Q: The target is NHP2-like protein 1: MTEPEVNPKAYPLADATLTKTILDLVQQASNYKQLRKGANEATKTLNRGISEFIVMAADAEPLEIILHLPLLCEDKNVPYVFVRSKQALGRACGVSRPVIATSVTIKEGSQLKPQIQSVQMAIERLLV

The starting minibinder is: GSEEEKLKEKLKEIKERLEFLAELKKRGYGSEEISQKEVDEIYRIVKEIARKLEEELERFEREKQ

In silico complex, binder last:
């Protein structure tokens, strides 16, 4: 059996239901041009203060390449969450490669605002 | 903790991440999920954040003593 346990540093981890909600929203964010893909792009959005929330993949190898993101998110008071699969996150982003981090960005007047706020609240409940 | 202690912990953690990124830069890390160029860019950003936190801590300590 090679099904891995999740690295404990990949905290907080979304359960299956929340993961589906997050990935659907990521796909919609991509369609509305409110998504930045990649660890460097996510880092830039945090530094610029334009991120609504950050999604990371718990199976990034090595995971440590994205562990500065939780620290930045906490500094900027931005919700952040891990999903289990970089392949699934890549598919949600509309690309055929794995994606280990994404940022859903702030857009004035966005139609996605209610769904973004719902996900932010769900993530904040995990961070207790 | 105090705000000063939280800042010190934050700086320590950021510096640990910076050290890891510096190691990746030396090794020439690159993969389908993250390129060497992306690692280089993250390193520069995190280094600047560390510098700003150090300045903030120095100001905090000056104002409190």
């Amino acid at each position: 059996m090679t099904e891995p346990e999740v690295n404990p540093k990949a905290y907080p981890l979304a359960d299956a239901t929340l993961t589906k909600t997050i990935l659907d929203l990521v796909q919609q964010a991509s369609n509305y041009k409110q998504l930045r893909k990649g660890a460097n792009e996510a880092t830039k959005t945090l530094n610029r203060g334009i991120s609504e929330f950050i999604v990371m993949a718990a199976d990034a190898e090595p995971l440590e390449i994205i562990l500065h993101l939780p620290l930045l998110c906490e500094d900027k008071n931005v919700p952040y969450v891990f999903v289990r699969s970089k392949q699934a996150l890549g598919r949600a982003c509309g690309v055929s490669r794995p994606v280990i981090a994404t940022s859903v960005t702030i857009k004035e007047g966005s139609q996605l605002k209610p769904q973004i706020q719902s996900v932010q609240m769900a993530i904040e409940r995990l961070l207790v | 903790g105090s705000e000063e202690e939280k800042l010190k912990e934050k700086l320590k953690e950021i510096k640990e991440r910076l050290e890891f990124l510096a190691e990746l830069k030396k090794r020439g890390y690159g993969s389908e999920e993250i390129s060497q160029k992306e690692v280089d860019e993250i390193y520069r950003i995190v280094k600047e954040i560390a510098r700003k936190l150090e300045e903030e801590l120095e100001r905090f300590e000056r104002e409190k003593q």

A: All structures and binding outcomes here are computed predictions, not assay measurements.

Q: What does the binder swap Glu38Leu do?

A: Glu38, in the binder's second helix, rests against target Asn40. The mutant ranks far lower than the starting design, our baseline. It has no reliable pose, but leucine may lack a polar group needed there.

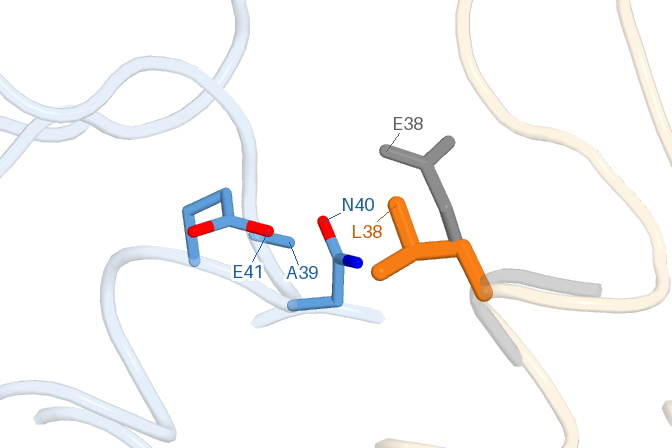
Glu38Leu overlaid on the baseline pose near target Ala39, Asn40 and Glu41, with the old side chain gray, the new one orange and target residues blue. Throughout, dashed lines are the polar contacts of just the one model drawn; only those that persist from model to model count as bonds in the text.

Q: And Glu33Arg, in the binder's loop?

A: Glu33 touches target Pro98 and Ile100, hydrogen-bonds to the Glu61 backbone and forms a salt bridge with Lys86. The swap is predicted to weaken binding. Its pose is uncertain, though repulsion from target Lys86 is plausible.

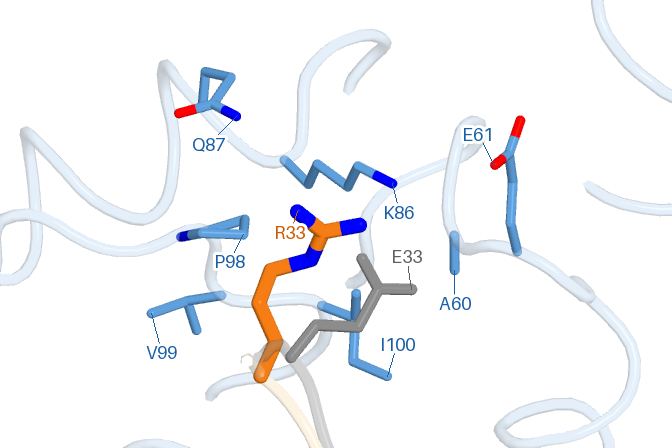
Glu33Arg overlaid on the baseline pose near target Glu61, Lys86, Pro98 and Ile100.

Q: How does Glu33Ile fare among those same neighbours?

A: It ranks lower than the baseline. Isoleucine keeps only the contact with target Ile100, apparently too little to replace glutamate's interactions.

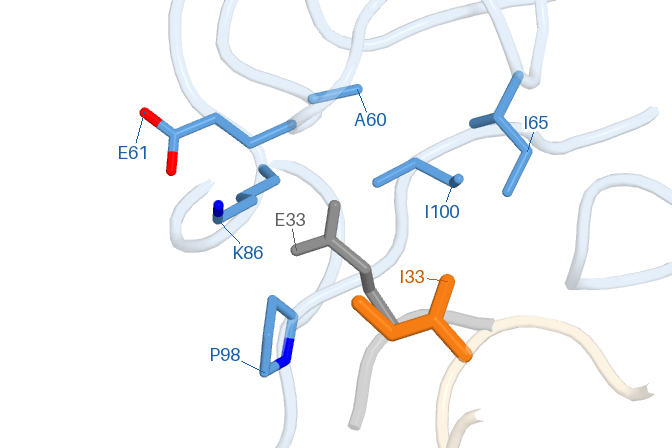
Glu33Ile with target Glu61, Lys86, Pro98 and Ile100.

Q: What about Ile49Thr, in the second helix?

A: Ile49 lies against target Leu72. This mutant is predicted to bind more tightly and becomes the baseline. Threonine keeps that contact, and binder Arg17 no longer sits near the like-charged target Lys9. That relief may help, but the local contacts don't explain the gain.

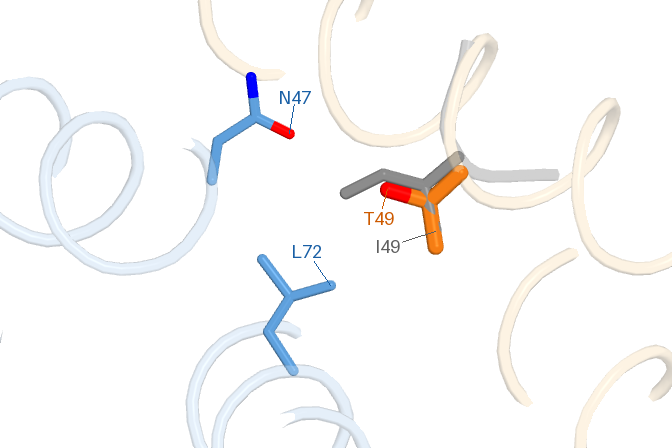
Ile49Thr with target Asn47 and Leu72.

Q: With Thr49 in place, what does Ile45Pro do?

A: Ile45, a helical turn away, meets target Thr43, Lys44 and Asn47. Predicted binding weakens greatly. Proline retains only Thr43 and, lacking a backbone amide hydrogen, probably strains the helix.

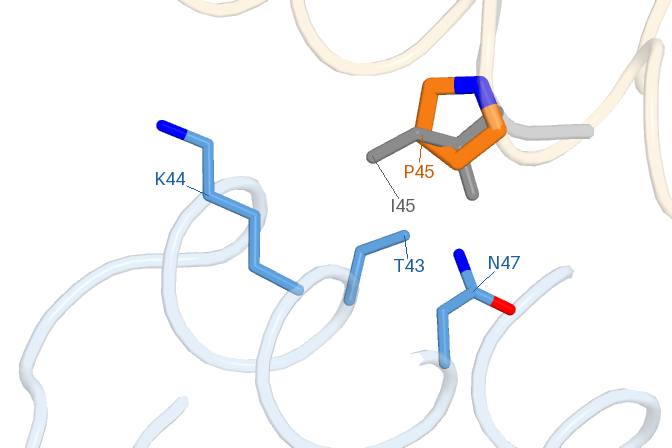
Ile45Pro with target Thr43, Lys44 and Asn47.

Q: And Glu41Lys, on the same helix?

A: Binder Glu41 touches target Asn40 and Lys44. The mutant ranks lower. The new lysine keeps Asn40 but loses Lys44, likely because positive charges repel.

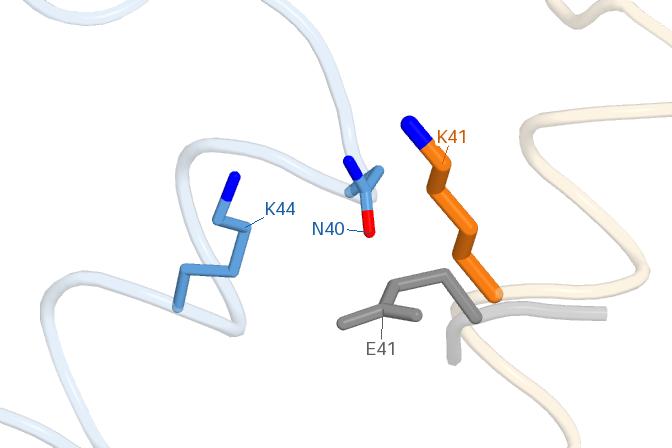
Glu41Lys with target Asn40 and Lys44.

Q: What happens with Arg17Asn, in the binder's first helix?

A: Arg17 lies along target Leu67, His68 and Leu71. The mutant is predicted to bind more weakly. Asparagine only grazes target Glu64, Leu67 and His68, and binder Glu13 and Phe20 also lose contacts. Arginine's long chain probably supplies packing that asparagine cannot.

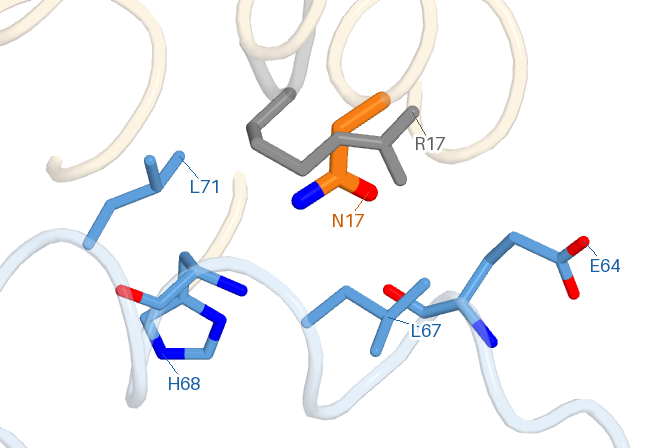
Arg17Asn with target Glu64, Leu67, His68 and Leu71.

Q: What about Glu41Arg, replacing the glutamate beside target Asn40 and Lys44?

A: That ranks far lower, and no dependable pose emerges. As with lysine, a positive charge may be unwelcome beside target Lys44.

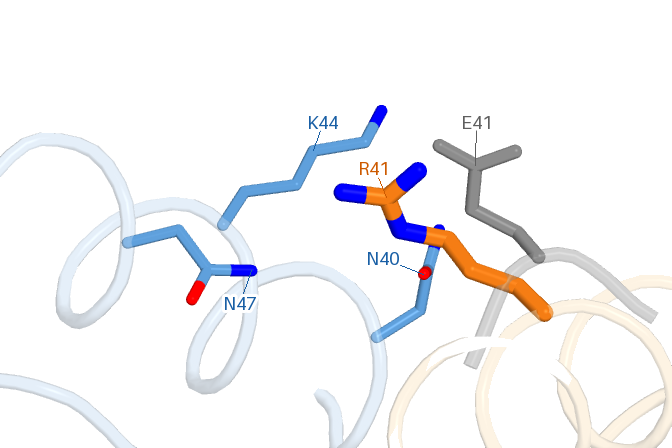
Glu41Arg overlaid on the baseline pose near target Asn40, Lys44 and Asn47.

Q: And Glu38His, where glutamate touches target Asn40?

A: The swap is predicted to weaken binding. Histidine hydrogen-bonds to Asn40, but the binder shifts and its Lys10 loses a salt bridge with target Asp75. New contacts form elsewhere, yet accommodating the ring may cost more than they return.

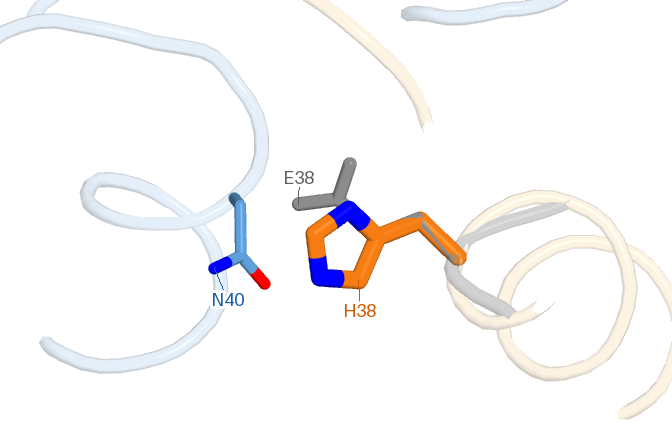
Glu38His beside target Asn40, with the baseline binder overlaid on the new pose.

Q: How does Val39Glu fare?

A: Val39, in the second helix, only brushes target Ile65. The mutant ranks much lower. Glutamate finds no stable partner on the target, and binder Tyr29 loses its hold on target Glu61 and Pro62. A charge may be poorly tolerated so near a hydrophobic patch.

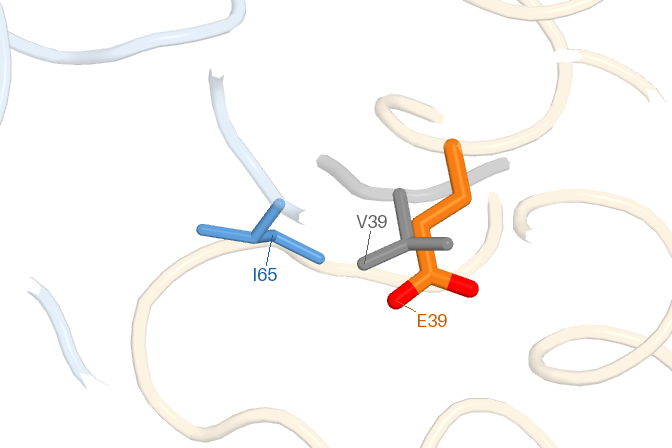
Val39Glu with target Ile65.

Q: What does Ile42Ala do?

A: Ile42, on that helix too, nestles against target Ala39, Asn40 and His68. The mutant is predicted to bind far more weakly. It cannot be placed with confidence, but trimming to a methyl group probably leaves a gap in the interface.

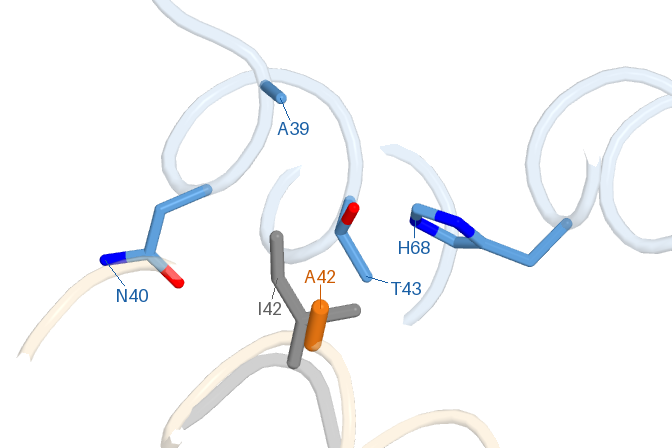
Ile42Ala overlaid on the baseline pose near target Ala39, Asn40, Thr43 and His68.

Q: And Glu41Trp, at the glutamate facing target Asn40 and Lys44?

A: It ranks far lower. Tryptophan touches both residues, while binder Arg17 again approaches target Lys9. Together with the lysine and arginine mutants, this suggests that the position needs negative charge as well as contact.

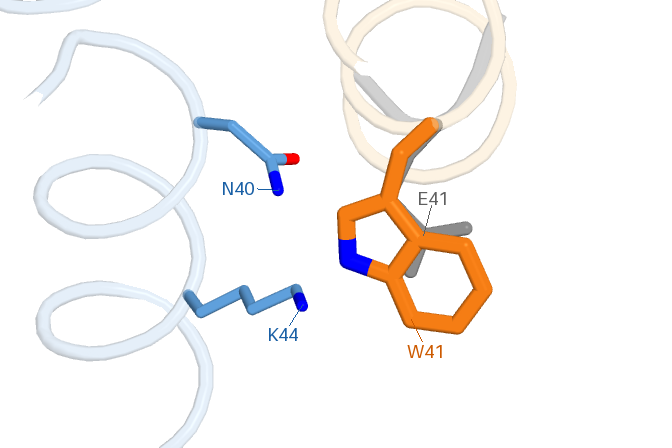
Glu41Trp with target Asn40 and Lys44.

Q: What about Glu38Asp, shortening the side chain that meets target Asn40?

A: This swap is predicted to strengthen binding greatly, and it joins Thr49 in the baseline. Asp38 hydrogen-bonds to Asn40, as does binder Glu41, which also gains a salt bridge with target Lys44. Binder Tyr29 and Glu32 give up some loop contacts. Unlike leucine or histidine, aspartate keeps the charge, and its shorter reach may let this polar network settle.

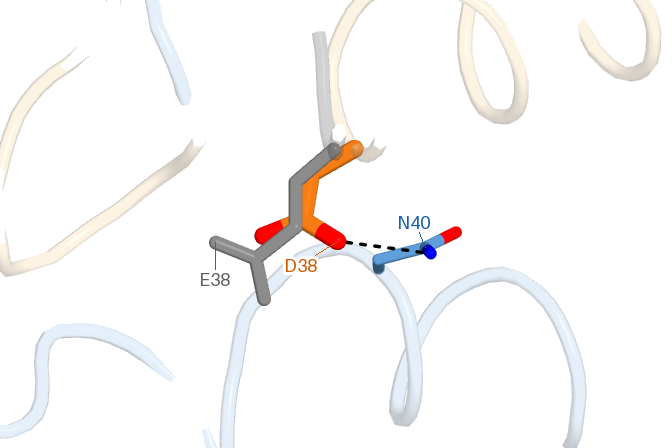
Glu38Asp with target Asn40.

Q: On that baseline, what does Ile42Leu do?

A: Ile42 now contacts target Ala39, Asn40, Thr43 and His68. The mutant ranks lower. Leucine misses Thr43, and binder Asp38 loses its hydrogen bond. Given the alanine result, both bulk and branching seem to matter.

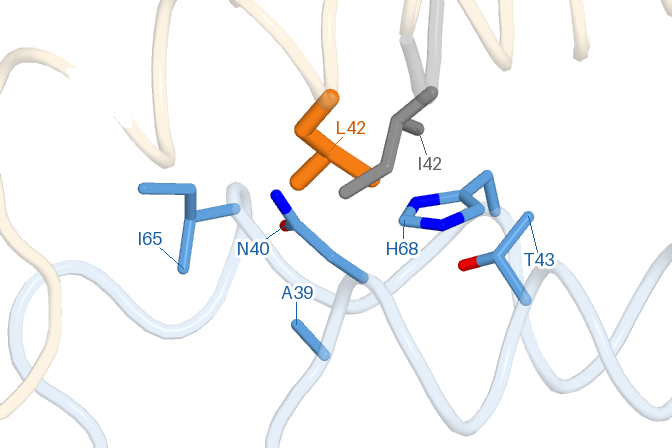
Ile42Leu with target Ala39, Asn40, Thr43, Ile65 and His68.

Q: And Leu53Arg, further along the second helix?

A: Leu53 makes only glancing contact with target Asp75. Predicted binding is much weaker. Arginine forms no lasting target contact, the binder repositions, and its Glu41 loses the hydrogen bond to target Asn40. Leucine may help hold the binder's own helices together.

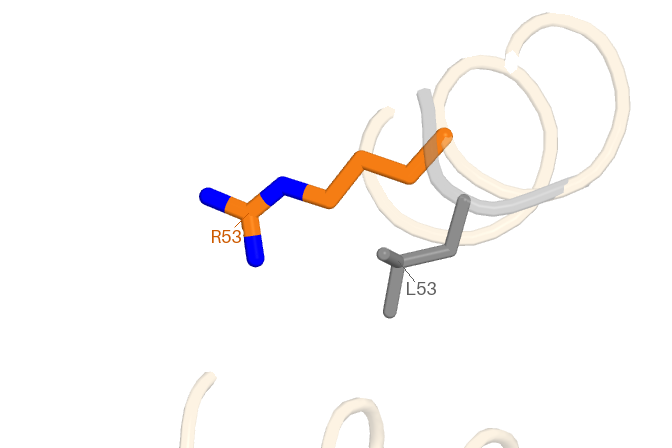
Leu53Arg, with the baseline binder overlaid on the new pose.

Q: How does Glu33Phe fare?

A: In this baseline, Glu33 touches target Lys86, Pro98 and Ile100, with a salt bridge to the lysine. The ranking is essentially unchanged, so Glu33 stays. Phenylalanine loses the salt bridge but touches all three residues. Its broad ring may compensate through packing in a way isoleucine does not.

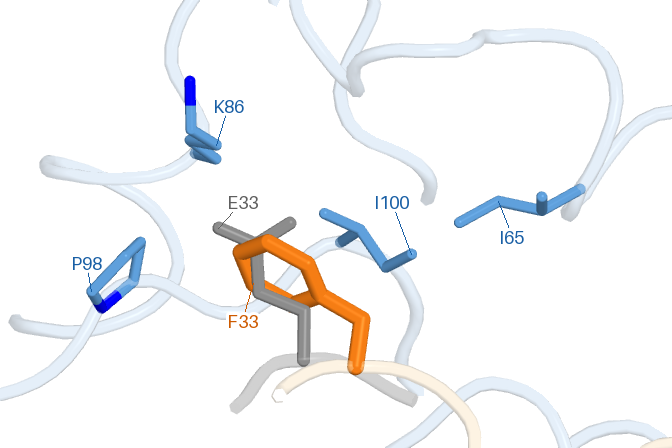
Glu33Phe with target Ile65, Lys86, Pro98 and Ile100.

Q: Which design ranks highest overall?

A: The one carrying Ile49Thr and Glu38Asp, which has a confidently modelled interface and is predicted to bind far more tightly than the start: GSEEEKLKEKLKEIKERLEFLAELKKRGYGSEEISQKDVDEIYRIVKETARKLEEELERFEREKQ

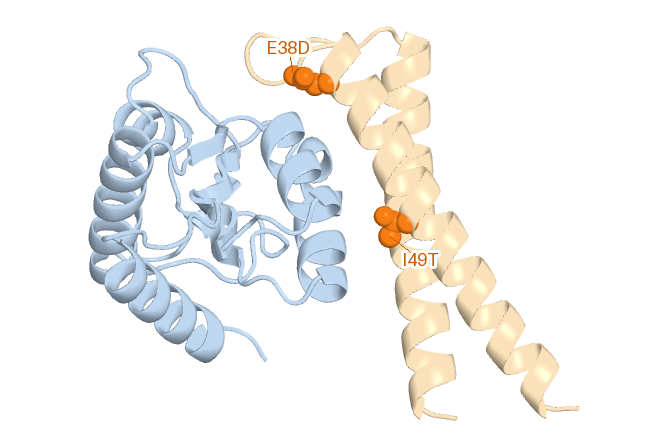
The final complex, with the target pale blue, the binder pale orange, and binder Asp38 and Thr49 as orange spheres.

Q: What does this target want from a binder?

A: The predictions favor acidic side chains facing target Asn40 and Lys44: a short aspartate at binder position 38 and glutamate at 41. Beside them, they favor isoleucines at 42 and 45, covering the surface around target Thr43, while the smaller threonine suits position 49 against target Leu72.

On the first helix, a long side chain such as Arg17 reaches target Leu67, His68 and Leu71. Binder Phe20, Leu24, Tyr29 and Ile34 surround target Ile65, though no swap tests them. Loop position 33 does best with a residue spanning target Lys86, Pro98 and Ile100, whether glutamate or phenylalanine.

The predictions disfavor positive charge at binder positions 33 and 41, tryptophan at 41, leucine or histidine at 38, shrinking or reshaping Ile42, and proline at 45. They also disfavor the charged replacements tried for binder Val39 and Leu53, even though those residues hardly reach the target.